The target is the TRAM domain of the ribosomal protein uS12 methylthiotransferase RimO from Desulfitobacterium hafniense.

Target sequence: QRWVGQTLKVLIEEALPDQRWVGRSEGDAPEIDGVVYVDSPGELEIGDFVLVKITRADSYDLMGEVVQ

Starting antibody Fv, with heavy chain (HC) and light chain (LC) each numbered sequentially: VH: EVQLVESGGGLVQPGGSLRLSCAASEFKFFLYPMSWVRQAPGKGLEWVSVITRIGNTYYADSVKGRFTISRDNSKNTLYLQMNSLRAEDTGVYYCARVALSYFDYWGQGTLVTVSS VL: DIQMTQSPSSLSASVGDRVTITCQASQDVSDYLNWYQQKPGKAPKLLIFDTSRPMTGVPSRFSASGSGTDFTFTISSLQPEDIATYYCHQDYDIHATFGQGTRLEIK

Predicted structure:
């Protein structure tokens, strides 16, 4: 099932360059084996949960934007 | 800064075997898929294999059945076991980190030469 | 597998010229199209990802656009350090594929 358009709760694990972060989805998306890449113009804290609207899915991973 | 260092290349006869390693540092290795990409002398880039963060593996048709990608997250190391090597497997083998749908960091490569 | 065809295969241009390289996919790859630069004797380096997003530190003279099957990479004013081979790459399919490369030289 495609996750694009849904909002997931994401634990932030690592910062990437270019205003992007890597996180893992909360357990209510158990078929997601990959990580969630998160675009945020603001600073995120490693170890925090954020809400992410999923905008893209590929073979491995999801990507989205922080919603609140 | 992300660092990827390949090793294990060398000269091997056709039909032989070789095991490549890629040591990763300066990032949480377990979060990312990892890929091998090769380049024959004077030729373009050819994707070889990818392993997901949880261990699922995928291979180019040209190497399927002969090459095995694996990872050891406790050692931050990616491996490529190459069996039944052929002359057309000759090239520089690059280790690359996969971020989303692109290879954001690459090692400097290790040369594999398959020749009698 | 998705075939990626780059044009031209090689190109010779003068410093200051505008350089354009195209990449065509054999099927729709959405915006999962990336561009790499490889200087002689070096590993490839990602310049542009997701069709048009530059990596941090990439000079503004590099840009790219496109969608679906047709993609364009542009150097607005060629510099001597831009001598390299450039590759497009799709990762829409699990079997990633690269274009055959475009070798860029200074006249």
């Amino acid at each position: 099932q495609r996750w694009v358009g849904q909002t997931l709760k994401v634990l932030i694990e690592e910062a990437l360059p270019d205003q992007r972060w890597v996180g893992r989805s909360e357990g209510d998306a158990p078929e997601i084996d990959g990580v969630v890449y998160v675009d945020s113009p603001g600073e995120l804290e490693i170890g925090d949960f954020v809400l992410v609207k999923i905008t893209r899915a590929d073979s491995y991973d999801l990507m989205g934007e922080v919603v609140q | 800064e992300v660092q990827l260092v390949e090793s294990g290349g060398g000269l091997v006869q056709p039909g032989g075997s070789l095991r490549l390693s890629c040591a990763a540092s300066e990032f949480k290795f377990f979060l990312y898929p990892m890929s091998w990409v090769r380049q024959a002398p004077g030729k373009g880039l050819e994707w070889v294999s990818v392993i997901t963060r949880i261990g699922n593996t995928y291979y180019a048709d040209s190497v399927k059945g002969r090459f095995t990608i694996s990872r050891d997250n406790s050692k931050n190391t990616l491996y490529l076991q190459m069996n039944s090597l052929r002359a057309e497997d000759t090239g520089v083998y690059y280790c690359a980190r996969v971020a989303l749908s692109y290879f954001d960091y690459w090692g400097q490569g290790t040369l594999v030469t398959v020749s009698s | 597998d998705i075939q990626m065809t780059q044009s031209p295969s090689s190109l010779s241009a003068s410093v200051g010229d505008r350089v354009t390289i195209t990449c065509q996919a054999s099927q729709d790859v959405s915006d999962y199209l990336n561009w790499y630069q490889q200087k002689p004797g070096k590993a490839p380096k990602l310049l542009i990802f997701d069709t048009s997003r530059p990596m941090t530190g990439v000079p503004s003279r590099f840009s790219a656009s496109g969608s679906g099957t047709d993609f364009t990479f542009t150097i607005s004013s060629l510099q001597p350090e831009d001598i390299a081979t450039y590759y497009c790459h799709q990762d829409y399919d699990i079997h990633a594929t690269f274009g055959q490369g475009t070798r860029l030289e200074i006249k």

All structures and binding effects here are computed, not measured.

## Trial 1: HC position 31

What does HC Leu31Tyr do in CDR-H1? It is predicted to be damaging. The leucine rests against target Glu13 and Glu14, whereas the tyrosine variant cannot be placed reliably on the target. The larger ring may not fit beside these strand residues. The starting design remains the parent.

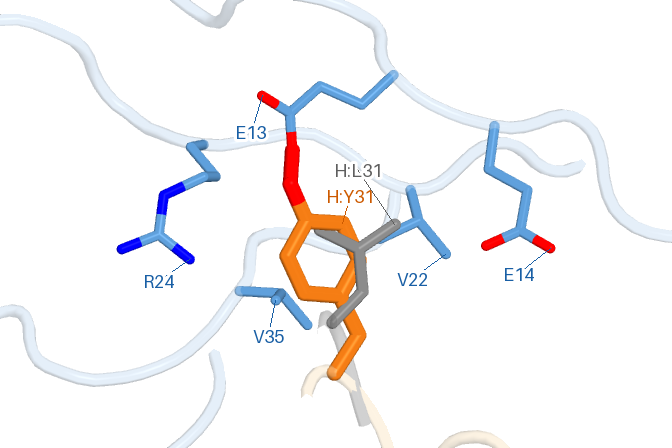
HC Leu31Tyr near target Glu13 and Glu14, with the old side chain gray, the new one orange and target residues blue. These views use one predicted model apiece and draw its polar contacts as dashes; the text follows the consensus of the predictions, so the two can differ.

## Trial 2: HC positions 30 and 100

How do HC Phe30Tyr and HC Leu100Ala fare together? The pair is predicted to be tolerated, without gain, and is not kept. HC Tyr30 only grazes target Glu13. In CDR-H3, alanine gives up leucine's contact with target Met63 but retains the packing and backbone hydrogen bond with target Tyr37, suggesting that a long side chain is dispensable.

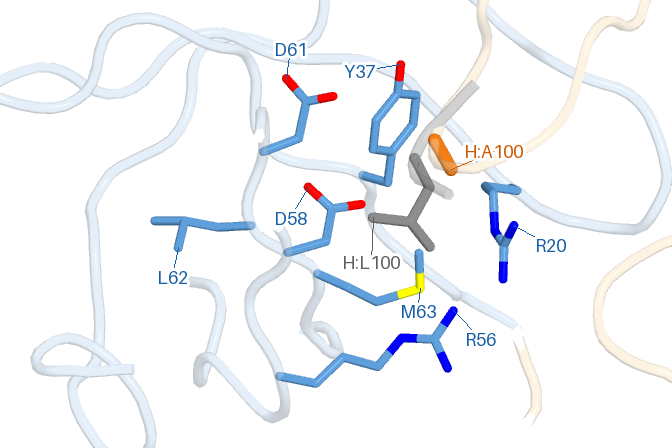
HC Leu100Ala with target Tyr37 and Met63.

## Trial 3: HC position 33

What follows from HC Pro33Asn in CDR-H1? Predicted affinity increases. Proline hardly reaches target Asp61 and has no hydrogen to donate. Asparagine forms a hydrogen bond with that loop residue, which probably explains the gain. This variant becomes the parent.

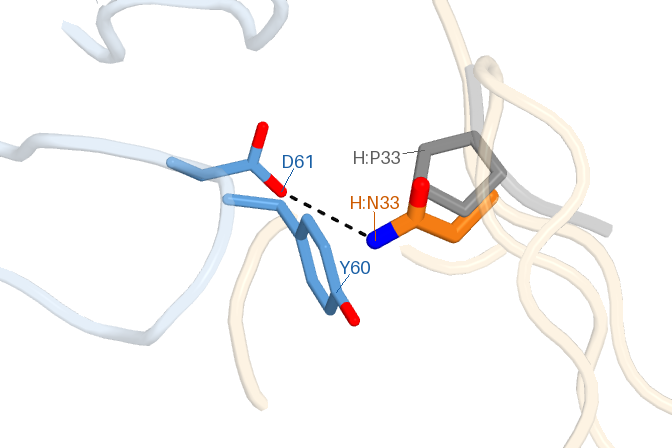
HC Pro33Asn beside target Tyr60 and Asp61.

## Trial 4: HC position 52

Does HC Thr52Ser matter in CDR-H2? It is predicted to be harmless, and the parent stays. Both side chains lie against target Tyr60, so threonine's extra methyl group seems to add little.

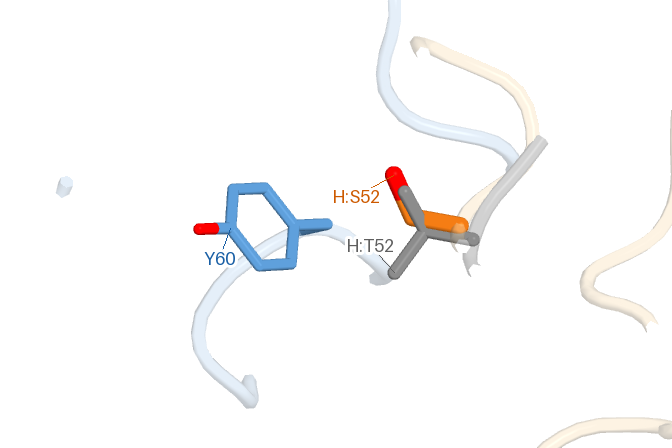
HC Thr52Ser beside target Tyr60.

## Trial 5: HC position 100

What is the effect of HC Leu100Val? Predicted affinity holds steady, and the mutation is set aside. The shorter valine still meets target Tyr37 and Met63 but no longer reaches target Arg56. Meanwhile, HC Arg53 shifts into salt bridges with target Asp33 and Asp61, without net benefit.

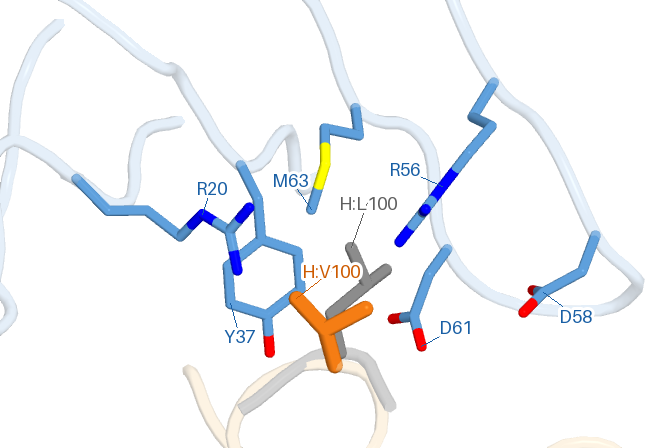
HC Leu100Val among target Tyr37, Arg56 and Met63.

## Trial 6: LC position 32

How does LC Tyr32Arg in CDR-L1 compare with the parent? It scores above it and is carried forward. Tyrosine packs against target Arg56 and hydrogen-bonds to it. Arginine keeps the packing and trades the hydrogen bond for a salt bridge with target Asp58, which appears to outweigh having two positive charges close together. New packing also forms elsewhere, including HC Asn33 against target Tyr60 and LC Ile94 against target Ser59.

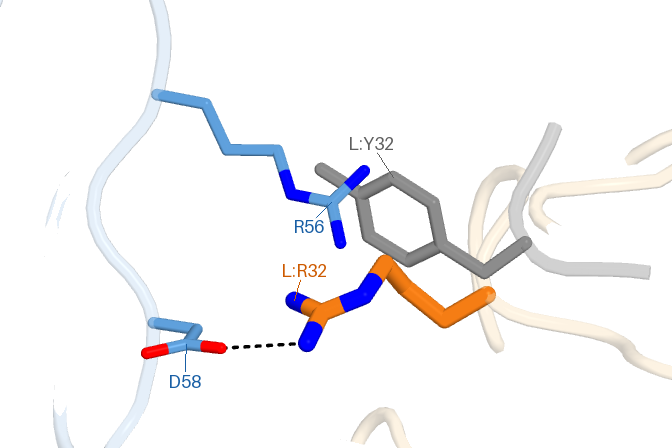
LC Tyr32Arg with target Arg56 and Asp58.

## Trial 7: HC position 102 and LC position 53

What happens with HC Tyr102Asp plus LC Arg53Tyr? The combination is predicted to be harmful and is dropped. In the parent, HC Tyr102 in CDR-H3 hydrogen-bonds to target Arg20, while LC Arg53 in CDR-L2 forms a salt bridge with target Asp39. Neither replacement holds a stable contact, even though aspartate could in principle pair with an arginine. Either loss could be responsible.

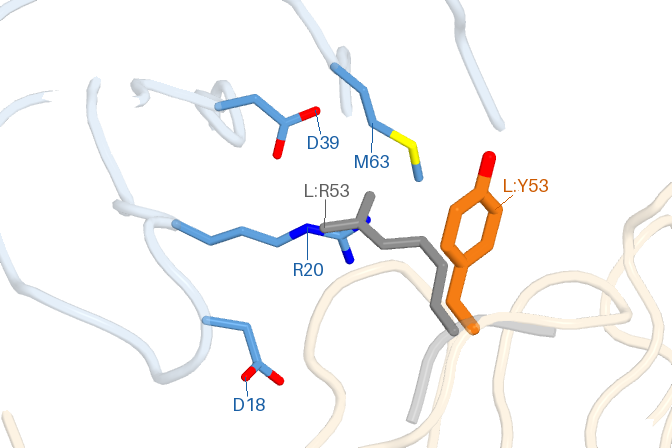
LC Arg53Tyr near target Asp18, Arg20 and Asp39.

## Trial 8: HC position 97

What does HC Arg97Tyr do at the base of CDR-H3? Predicted affinity decreases, so the parent stands. Arginine only brushes target Glu14 and Leu16, and tyrosine makes no lasting contact. Elsewhere, HC Tyr32 loses target Leu16 and LC Arg53 loses its salt bridge with target Asp39. The arginine may support the surrounding loops or supply useful charge near an acidic patch.

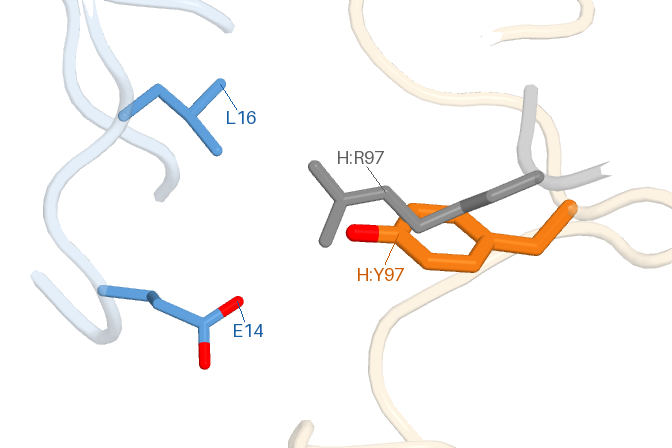
HC Arg97Tyr near target Glu14 and Leu16.

## Trial 9: HC position 31

How does HC Leu31Ile fare? The variant scores below the parent and is discarded. Isoleucine still packs against target Glu13 and Glu14, but touches target Val22 in place of Arg24. That exchange does not obviously explain the decline. Since tyrosine also does worse, the site may prefer leucine's particular shape.

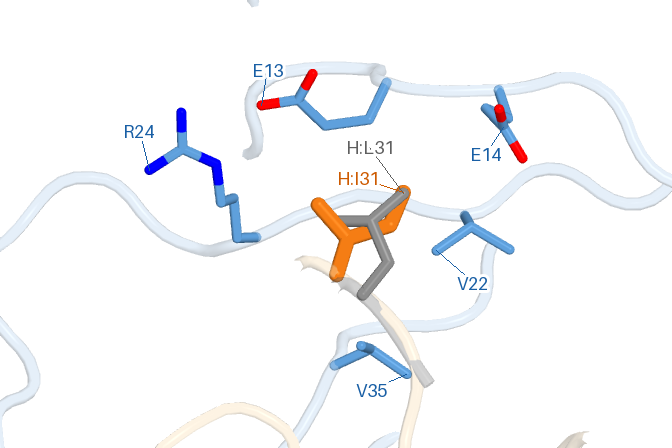
HC Leu31Ile among target Glu13, Glu14, Val22 and Arg24.

## Trial 10: HC position 97

What comes of HC Arg97Phe? It is predicted to be damaging and is not retained. Like tyrosine, phenylalanine finds no steady partner on the target. HC Leu31 also loses target Arg24, and HC Leu100 loses its backbone hydrogen bond to target Tyr37. With both rings doing worse, the likelier cause is the missing arginine or the aromatic shape, not tyrosine's hydroxyl.

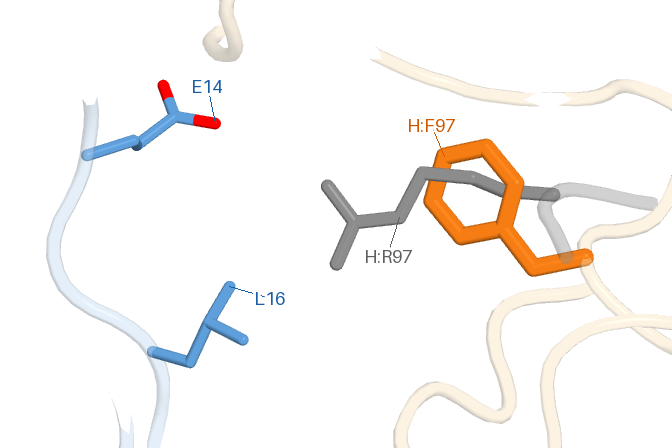
HC Arg97Phe near target Glu14 and Leu16.

## Trial 11: HC positions 58 and 100

What is the result of combining HC Tyr58Asn with HC Leu100Ala? The pair is predicted to be advantageous, giving a new parent. In CDR-H2, asparagine largely gives up tyrosine's packing against target Tyr60. HC Ala100 again keeps its hold on target Tyr37 while losing Met63, and LC Arg53 regains a hydrogen bond to the backbone of target Asp18. These mostly reduced contacts do not explain the gain, and neither mutation is tested alone.

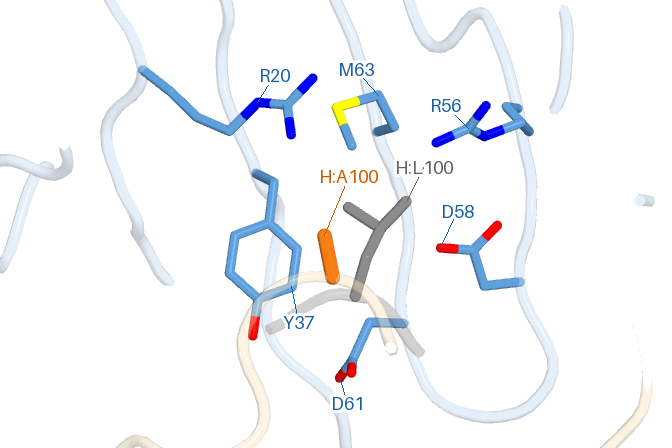
HC Leu100Ala with target Tyr37 and Met63.

## Trial 12: HC position 98

Does HC Val98Ile change anything in CDR-H3? It is predicted to be tolerated but no better, and is left out. Both residues sit at the edge of contact with target Tyr37, so the added carbon apparently finds little to pack against.

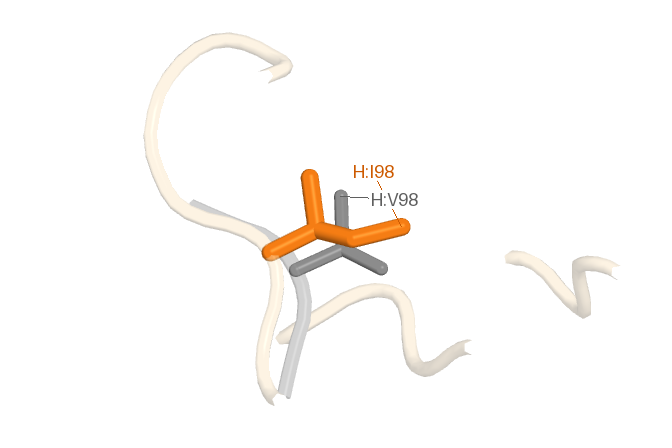
HC Val98Ile, with no target residue close enough to be drawn.

## Trial 13: HC positions 54 and 97, LC positions 49 and 94

How does the design respond to HC Ile54Phe, HC Arg97Tyr, LC Phe49Leu and LC Ile94Thr together? Predicted affinity decreases sharply, and none is kept. HC Phe54 stays against target Asp33, and HC Tyr97 now meets target Tyr37. Framework position LC 49 moves from target Asp18 to Arg56 and Met63, while LC Thr94 in CDR-L3 loses isoleucine's packing against target Ser59 and Tyr60. The salt bridge from HC Lys28 to target Glu13 also disappears, suggesting a shifted binder. HC Arg97Tyr, already unfavorable alone, probably contributes, but the other effects cannot be separated.

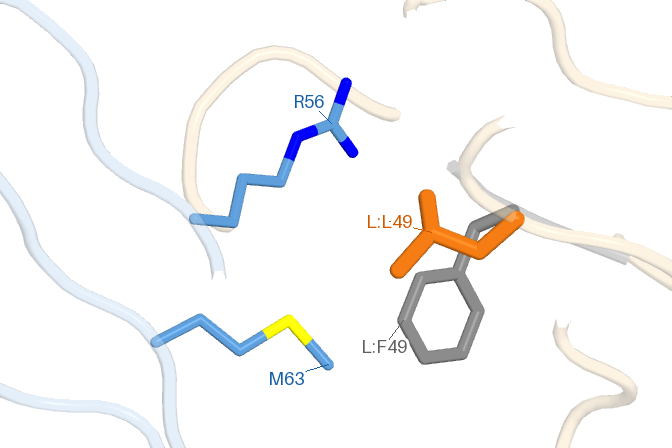
LC Phe49Leu with target Arg56 and Met63, the old binder laid onto the new pose.

## Trial 14: LC position 52

What about LC Ser52Thr in CDR-L2? The variant scores level with the parent, which stays. Neither residue consistently touches the target, so the added methyl group probably has little to affect.

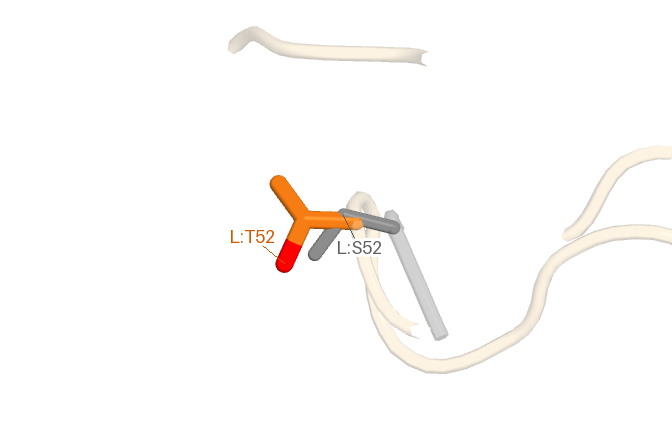
LC Ser52Thr, with no target residue near enough to be shown.

## Trial 15: HC positions 28 and 53

What do HC Lys28Tyr and HC Arg53Glu do as a pair? They are predicted to be very harmful and are rejected. In the parent, HC Lys28 in CDR-H1 forms a salt bridge with target Glu13 and hydrogen bonds with Glu13 and Glu14. HC Arg53 in CDR-H2 hydrogen-bonds to the backbone of target Asp33 and lies against Val35. The variant has no dependable binding geometry. Removing two positive charges and adding a negative one plausibly clashes with this acidic surface, though each mutation's share is unknown.

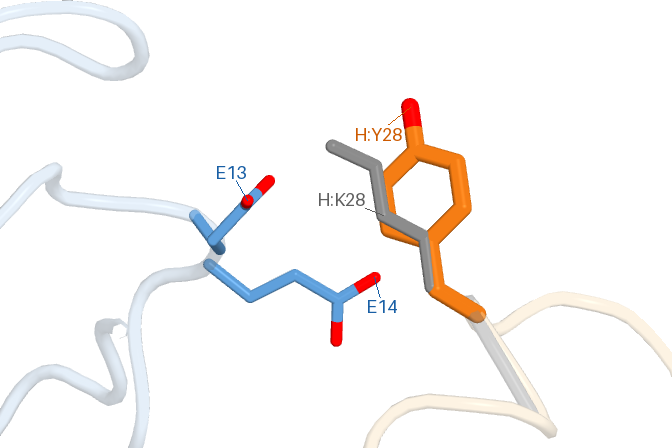
HC Lys28Tyr beside target Glu13 and Glu14, the variant laid onto the earlier design's pose.

## Trial 16: LC position 49

Where does the framework mutation LC Phe49Arg lead? Predicted affinity is essentially unchanged, and phenylalanine stays. Arginine replaces packing against target Asp18 with a salt bridge, but also brings its charge close to target Arg20. Attraction and repulsion may cancel.

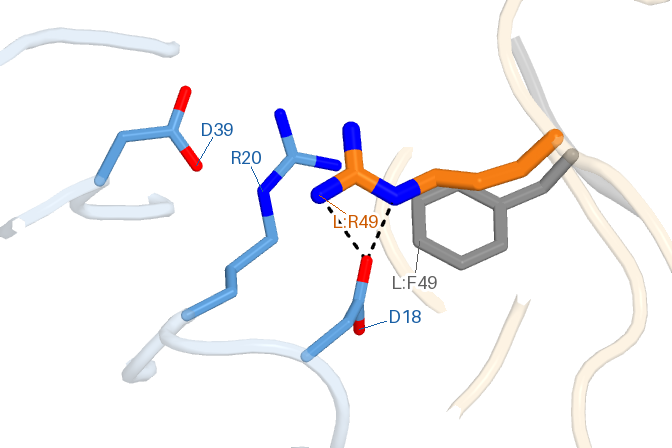
LC Phe49Arg among target Asp18, Arg20 and Asp39.

## Trial 17: HC positions 52, 54 and 56, LC position 52

What is the joint effect of HC Thr52Ser, HC Ile54Gly, HC Asn56Asp and LC Ser52Thr? The set is predicted to be helpful and is adopted. HC Ser52 stays against target Tyr60, and LC Thr52 remains out of contact. HC Gly54 gives up isoleucine's packing against target Asp33. HC Asp56 gains packing against target Tyr60, although it sits near the like charge of target Asp33. Both position 52 mutations are neutral alone on earlier parents, which points tentatively to the other two or to the combination. Glycine might let CDR-H2 settle differently around target Tyr60.

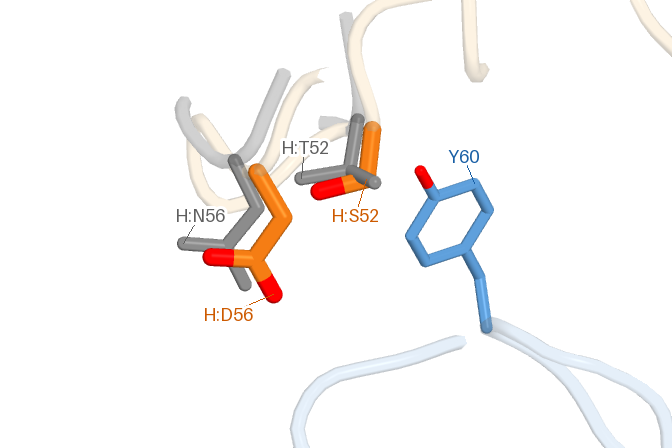
HC Thr52Ser and HC Asn56Asp beside target Tyr60.

## The final design and the target's preferences

The trial 17 design is the best overall, with a confidently modelled interface and predicted binding far better than the start. It carries HC Pro33Asn, Thr52Ser, Ile54Gly, Asn56Asp, Tyr58Asn and Leu100Ala, with LC Tyr32Arg and Ser52Thr.

Final sequence: VH: EVQLVESGGGLVQPGGSLRLSCAASEFKFFLYNMSWVRQAPGKGLEWVSVISRGGDTNYADSVKGRFTISRDNSKNTLYLQMNSLRAEDTGVYYCARVAASYFDYWGQGTLVTVSS VL: DIQMTQSPSSLSASVGDRVTITCQASQDVSDRLNWYQQKPGKAPKLLIFDTTRPMTGVPSRFSASGSGTDFTFTISSLQPEDIATYYCHQDYDIHATFGQGTRLEIK

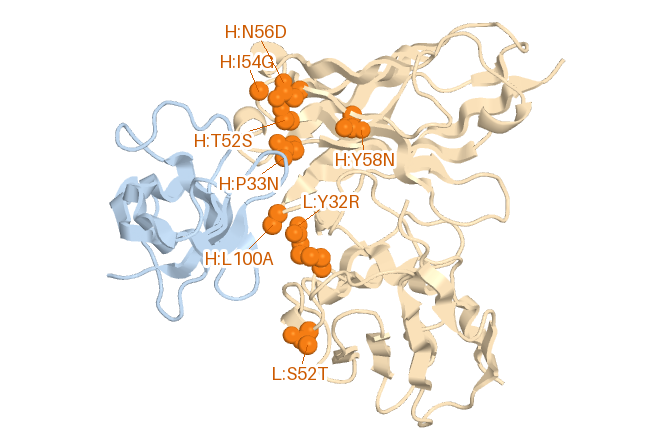
The whole final complex, with the target pale blue, the binder pale orange and side chains that differ from the start as orange spheres.

The predictions favor polar and positive side chains matched to the target's acidic residues. The clearest cases are asparagine at HC 33, hydrogen-bonding to target Asp61, and arginine at LC 32, pairing with target Asp58. They also favor keeping HC Lys28 at target Glu13 and Glu14, HC Arg53 at the target Asp33 backbone, LC Arg53 at target Asp18 and Asp39, and HC Tyr102 at target Arg20, although these four are only changed in pairs.

For packing, the predictions prefer leucine at HC 31 against target Glu13, Glu14 and Arg24. Small residues suffice at HC 100 against target Tyr37 and at HC 52 against target Tyr60, which HC Asp56 and LC Ile94 also touch.

The changes to avoid, by these predictions, are tyrosine or isoleucine at HC 31, aromatic replacements for HC Arg97, and stripping positive charge from the residues facing the acidic patches. An added salt bridge may bring nothing when a like charge lies close by, as at LC 49.